The target is a FIVAR domain-containing protein from Staphylococcus aureus, and the site poses a problem of mixed chemistry. Its largely helical surface scatters nonpolar side chains among amides, hydroxyls and positive charges, so a binder has to cover the former while leaving the latter paired or exposed to water. All structures and outcomes here are model predictions, and experiments could show different effects on binding.

Target sequence: LKAQANGAQRVSNAQDVQRNTTELNTAMGQLKHAIADKTTTLASSKYVNADSTKQNAYTTKVTNAEHIISGTPTVVTTPSEVTAAANQVNSAKQELNGDERLRVA

The starting design is a 63-residue minibinder that meets the target mainly through its second and third helices.

Starting sequence: MEEAVRIAAALAREEGDPALAMIVDLMEYFFRQGQYNIVRYLLRQFRKMLEEVRRDKAEENSN

The two are predicted to dock like this:
């Protein structure tokens, strides 16, 4: 009976792993989408003419995203951390102020 | 990483544990999809569960 209960618990735990894996895969897709326009953004006026603080915030978040996507040097295990990284990239991208600075110059 | 997935599959077969086999199936699926970050996550989960399987079997044999 104890061996049967341990086996049932392990199968239940494997089902939880499957669910988290599905959520993690979805979150990774969101993160990949958030950085998909990296090259275009880095060449754009909104980035090139932005405050250096805003430039650094964007590139830092993109670098963090790239590490999460590659799974190196660390493996992120929670979907919410991956989604938060995607939100951070998108927020830093929205805060790039190069177009506004060009207009007021 | 392909070698790590092959080793995990062999270990799951050796233990005969259905939960380990479930994790291996996920690993093989995501490995074929090129989702290597997910495979690394699954390898960690496999190692944890393998340790549990081996501990439980050792306890059963000591009774």
């Amino acid at each position: 009976l104890k061996a049967q209960a341990n086996g049932a618990q392990r199968v239940s735990n494997a089902q939880d792993v499957q669910r988290n894996t599905t959520e993690l895969n979805t979150a990774m897709g969101q993160l990949k989408h958030a950085i998909a326009d990296k090259t275009t953004t880095l060449a754009s006026s909104k980035y090139v003419n932005a405050d250096s603080t805003k430039q650094n915030a964007y590139t830092t978040k993109v670098t963090n995203a790239e590490h999460i996507i590659s799974g190196t040097p660390t493996v992120v295990t929670t979907p919410s951390e991956v989604t938060a990284a995607a939100n951070q990239v998108n927020s830093a991208k929205q805060e790039l102020n190069g177009d506004e600075r060009l207009r007021v110059a | 990483m392909e070698e790590a997935v092959r080793i995990a599959a062999a270990l799951a077969r050796e233990e005969g544990d259905p939960a380990l086999a479930m994790i291996v199936d996920l690993m093989e699926y995501f490995f074929r999809q090129g989702q290597y970050n997910i495979v690394r996550y699954l390898l960690r989960q496999f190692r944890k569960m393998l340790e549990e399987v081996r501990r439980d079997k050792a306890e059963e044999n000591s009774n």

Each step makes replacements in the binder and is compared with the current lead, the best design up to that point.

## Step 1: E15L

E15L leaves predicted binding about the same. Neither side chain holds a steady target contact from this position in the first helix, so the added hydrophobicity has no evident partner. The starting design remains the current lead.

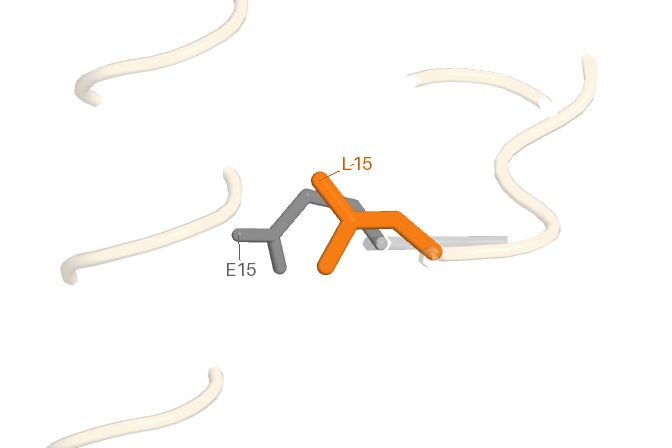
E15L has no target residue near enough to draw; close-ups show the old side chain in gray, the new in orange and target residues in blue. Here and below, any dashes link polar atoms that lie close in one sampled model; the text follows the consensus of the predictions, so the two can differ.

## Step 2: Y41S

Y41S is predicted to weaken binding. From the third helix, tyrosine hydrogen-bonds to target N20 and lies against N20, L24 and T77, whereas serine only grazes L24 and V75 through T77. Serine itself may be part of the cost, being polar beside nonpolar groups and a modest helix former. Y41 stays.

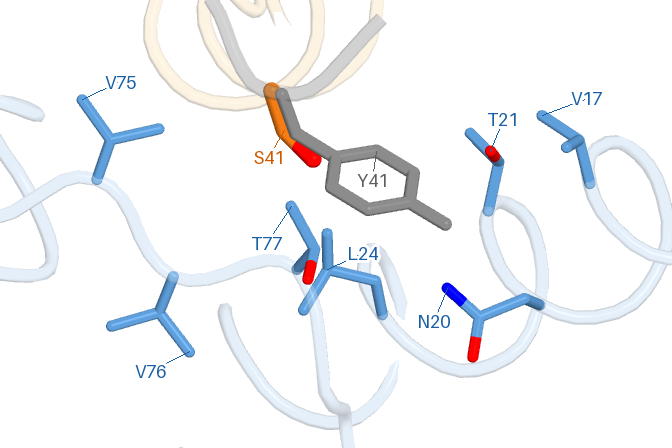
Y41S with target V17, N20, T21, L24, V75, V76 and T77.

## Step 3: R44L

R44L scores about level with the current lead. This third-helix arginine rests on target V75 and hydrogen-bonds to its backbone, while leucine makes no lasting contact. Those interactions appear to contribute little, but with no gain the replacement is dropped.

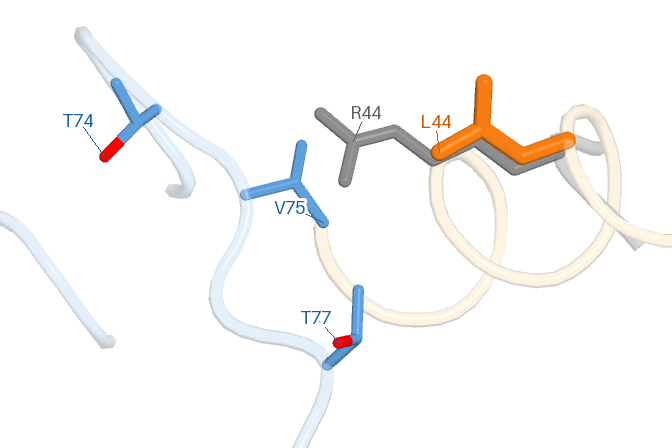
R44L with target T74, V75 and T77.

## Step 4: E60A

E60A has a roughly neutral predicted effect and is not kept. Near the end of the third helix, glutamate only brushes target A3, so there is probably little to lose when alanine gives up that contact.

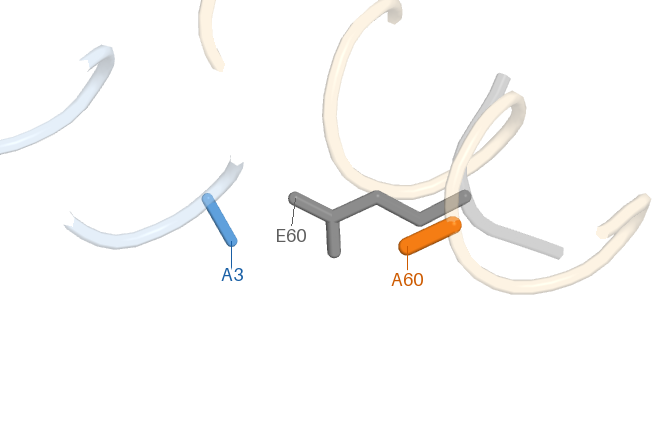
E60A with target A3.

## Step 5: F30Y

F30Y is expected to leave affinity much as it is. Both rings sit against target T21 and N25 from the second helix, and the added hydroxyl finds no steady hydrogen bond on the target. The current lead is unchanged.

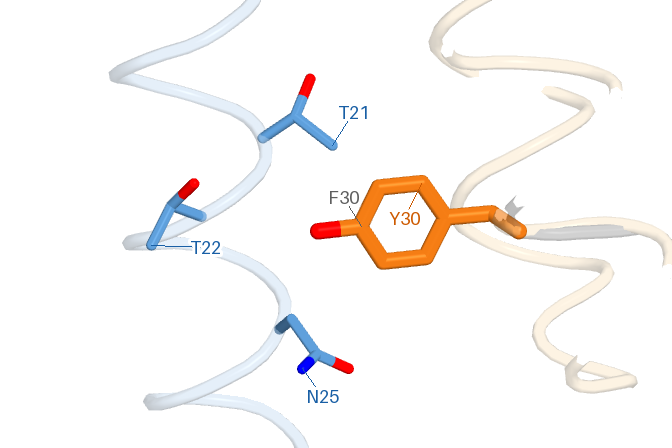
F30Y with target T21, T22 and N25.

## Step 6: I23M

I23M scores below the current lead. In the second helix, isoleucine scarcely reaches target A14, while methionine settles against A14 and V17. Binder M49 loses touch with target N13, and E60 gains contact with A3. These shifts do not clearly explain the result, and I23 is retained.

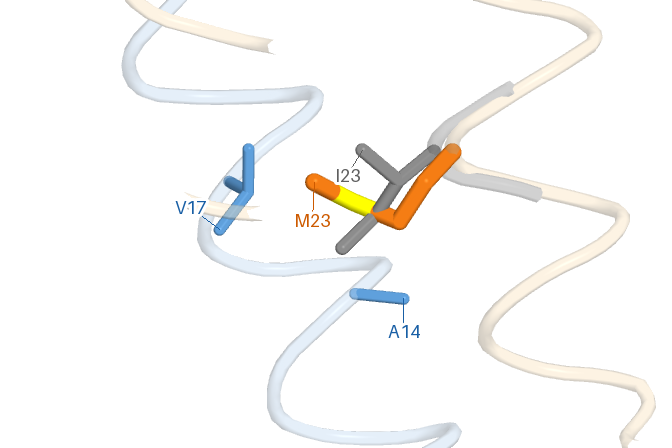
I23M with target A14 and V17.

## Step 7: N37Q

N37Q makes little difference to predicted binding and is set aside. Near the start of the third helix, asparagine contacts target M28 and I69 and hydrogen-bonds to the I69 backbone. The longer glutamine keeps only M28, suggesting that the asparagine's bond brings little net benefit.

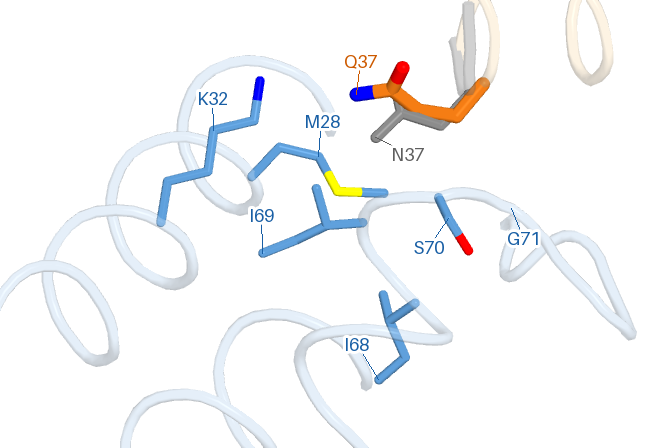
N37Q with target M28, K32 and I68 through G71.

## Step 8: F30Q and Q35H

Together, F30Q and Q35H are predicted to strengthen binding. Q30 preserves the ring's contacts with target T21 and N25 and adds a hydrogen bond to N25. In the following loop, H35 trades the glutamine's bond to target K32 for one to N25, and lies against M28 and K32. Binder I23 now reaches target A14 and V17, and L26 reaches V17, although N37 loses its bond to I69 and contacts from L42 and M49 recede.

An amide like N25 can both donate and accept hydrogen bonds, so supplying partners plausibly helps. Neither replacement can be credited alone, and both enter the current lead.

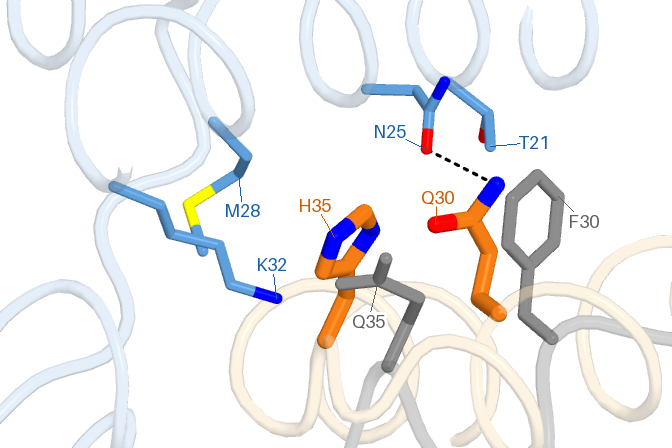
F30Q and Q35H with target T21, N25, M28 and K32.

## Step 9: D17Q and L26V

The pair D17Q and L26V is expected to reduce affinity. Binder D17, in the loop before the second helix, forms a salt bridge with target R10, which neutral glutamine hardly touches. On that helix, the shorter V26 keeps target Q18 but loses V17. Binder M22 gains contacts, but I23 leaves target A14 and V17, and the bond from Q30 to target N25 disappears. Either replacement could be responsible, and neither is kept.

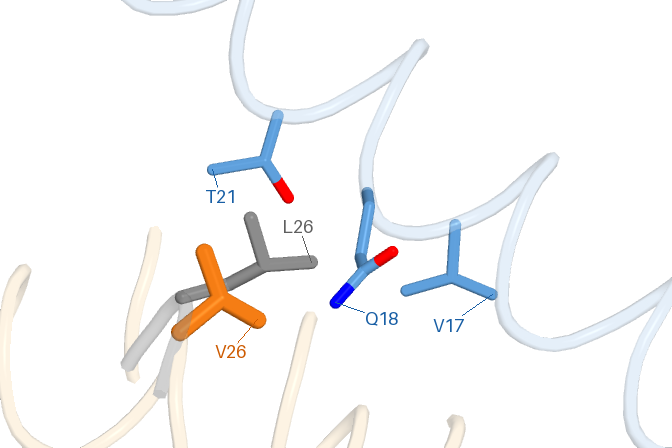
L26V with target V17, Q18 and T21.

## Step 10: D17I

The predicted effect of D17I is negative. Isoleucine only skims target R10 and cannot complement its charge. Binder I23's contacts and Q30's hydrogen bond vanish again, hinting that the salt bridge helps position the second helix. D17 stays.

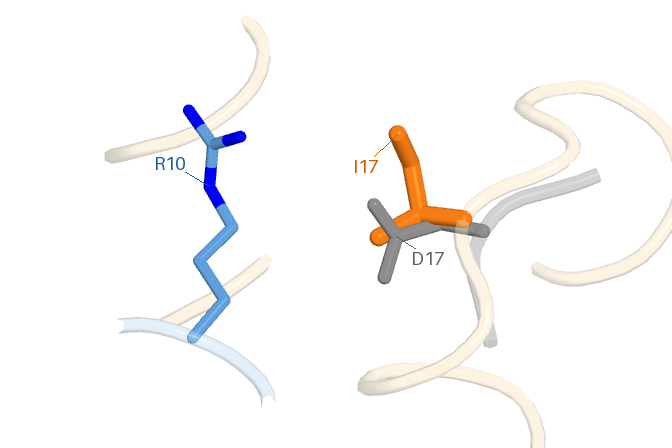
D17I with target R10.

## Step 11: D17N

With D17N, the design is predicted to bind more weakly. Asparagine is close to aspartate in size and shape, yet makes no steady contact with target R10. The same I23 and Q30 interactions are lost, despite gains at binder N37 and M49. This points to charge as the important property, and the current lead keeps its aspartate.

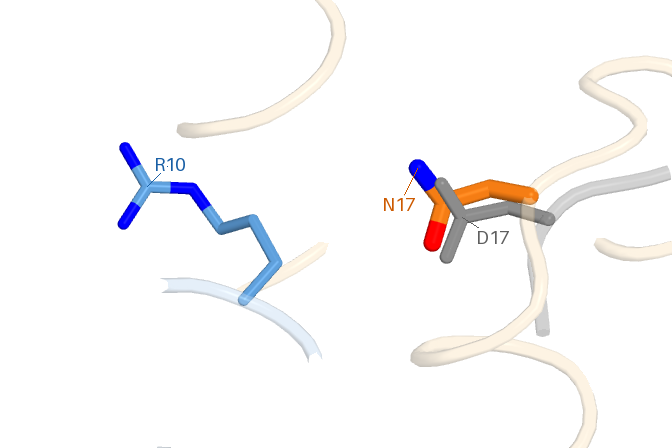
D17N with target R10.

## Step 12: L26F

L26F scores below the current lead and is discarded. Like valine, phenylalanine retains target Q18 but loses V17. Binder Q30 also stops resting against target N25, and Y41 against L24. Since neither the smaller nor the larger residue keeps V17, leucine's shape may matter more than bulk.

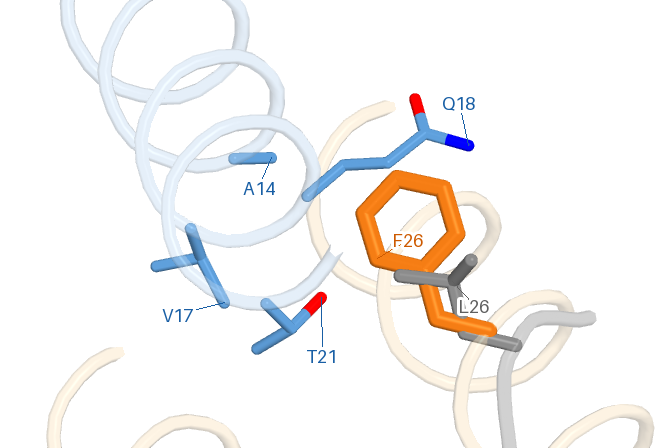
L26F with target A14, V17, Q18 and T21.

## Step 13: Y36P

Y36P is expected to enhance affinity. At the start of the third helix, tyrosine only grazes target I69 and S70, whereas proline sits against S70 and binder N37 gains contact with I69. Binder Q33 loses a backbone hydrogen bond to target K32, and H35 leaves M28. Proline often suits the beginning of a helix and may steady this corner. It joins the current lead.

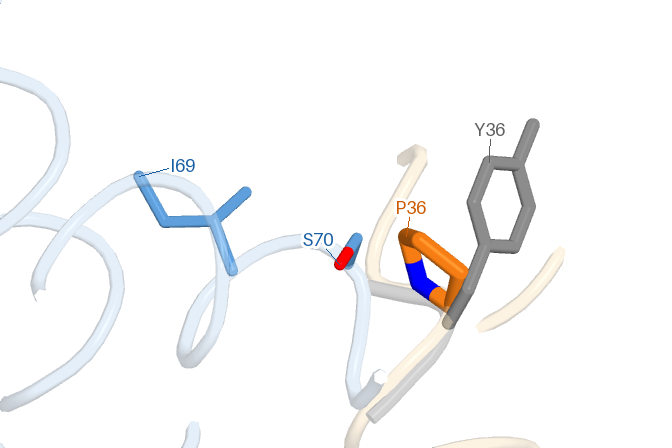
Y36P with target I69 and S70.

## Step 14: N37G

With N37G, the design is predicted to bind more tightly. Asparagine's contacts with target M28 and I69 give way to a hydrogen bond between the backbones of G37 and I69. Binder H35 gains packing against target K32, and R40 against T72. Removing the side chain probably lets the main chains approach, which would also fit the lack of benefit from the longer glutamine. G37 is carried forward.

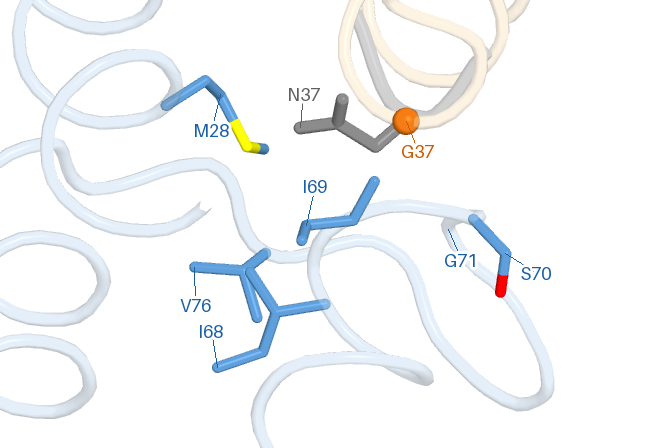
N37G with target M28, I68 through G71 and V76.

## Step 15: Y41A

Y41A scores about the same as the current lead and is not adopted. Alanine gives up the hydrogen bond to target N20 and the contacts with V17 and L24, only brushing V75 and T77. The ring therefore looks dispensable in this design. Alanine favors helices more than serine does, and the interface has changed since step 2, but the contacts do not settle why the outcomes differ.

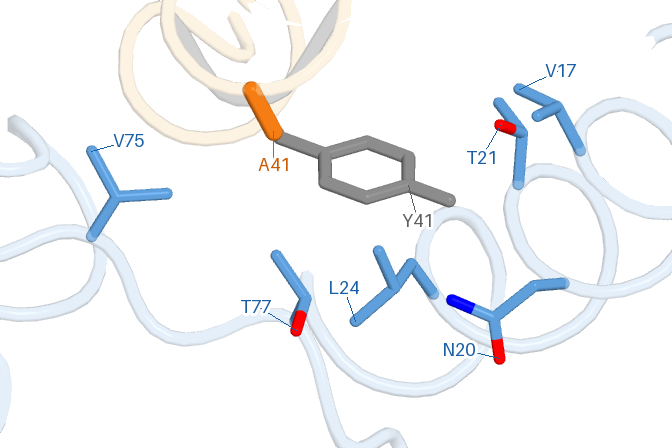
Y41A with target V17, N20, T21, L24, V75 and T77.

## Step 16: E60V

E60V brings no clear change in predicted affinity. Valine, like alanine, loses the glancing contact with target A3 and finds no other, consistent with a peripheral position. E60 remains.

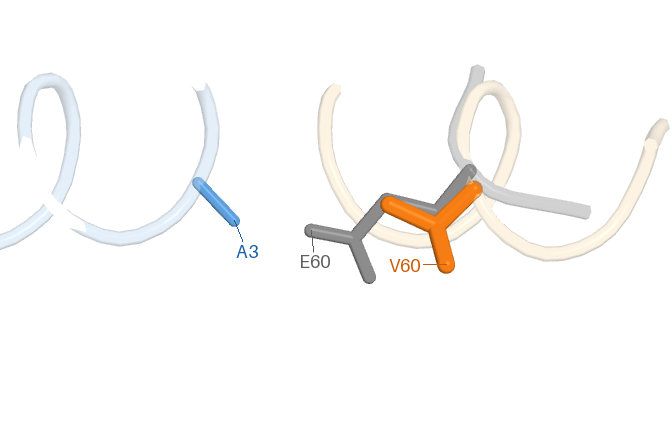
E60V with target A3.

## Step 17: E59I

The predicted effect of E59I is about neutral, so the current lead stands. Near the end of the third helix, glutamate forms a salt bridge with target K2, while isoleucine has no steady contact. At the edge of the interface, water may compete well enough to make that bridge worth little.

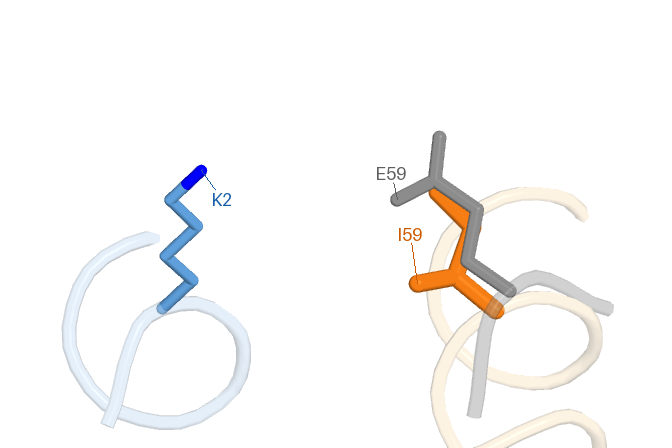
E59I with target K2.

## What the target asks of a binder

The best design is the one from step 14, carrying F30Q, Q35H, Y36P and N37G. It scores far above the start, and its interface is predicted with confidence.

Final sequence: MEEAVRIAAALAREEGDPALAMIVDLMEYQFRQGHPGIVRYLLRQFRKMLEEVRRDKAEENSN

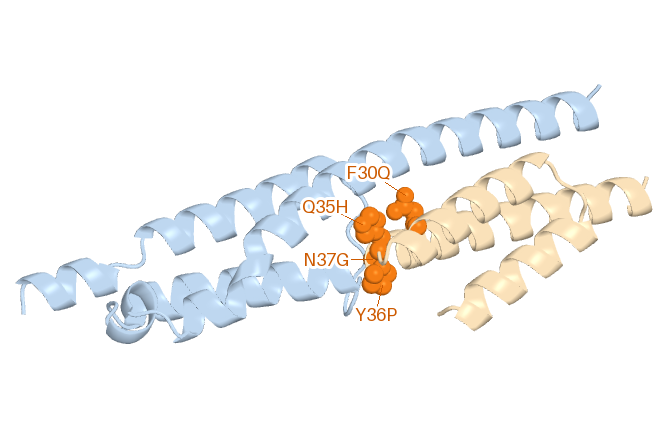
The final complex, with the target in pale blue, the binder in pale orange and side chains that differ from the start as orange spheres.

The predictions favor a negative charge at binder position 17, facing target R10, and leucine at 26, against target V17 and Q18. Around target N25 and K32, they favor the hydrogen-bonding pair Q30 and H35, tested only together. Beside target I69 and S70, they favor a compact helix start, with proline at 36 and glycine at 37 allowing backbone pairing.

Binder A19, M22, I38 and M49 supply nonpolar packing, while R40 bonds to the target S70 backbone and D56 pairs with R10. These positions are never varied, so their preferences remain open. Binder positions 15, 44, 59 and 60 tolerate the replacements tried, as does 41 with alanine, but none gains from them.

The predictions argue against neutral residues at binder position 17, methionine at 23, phenylalanine at 26 and, at least in the starting design, serine at 41.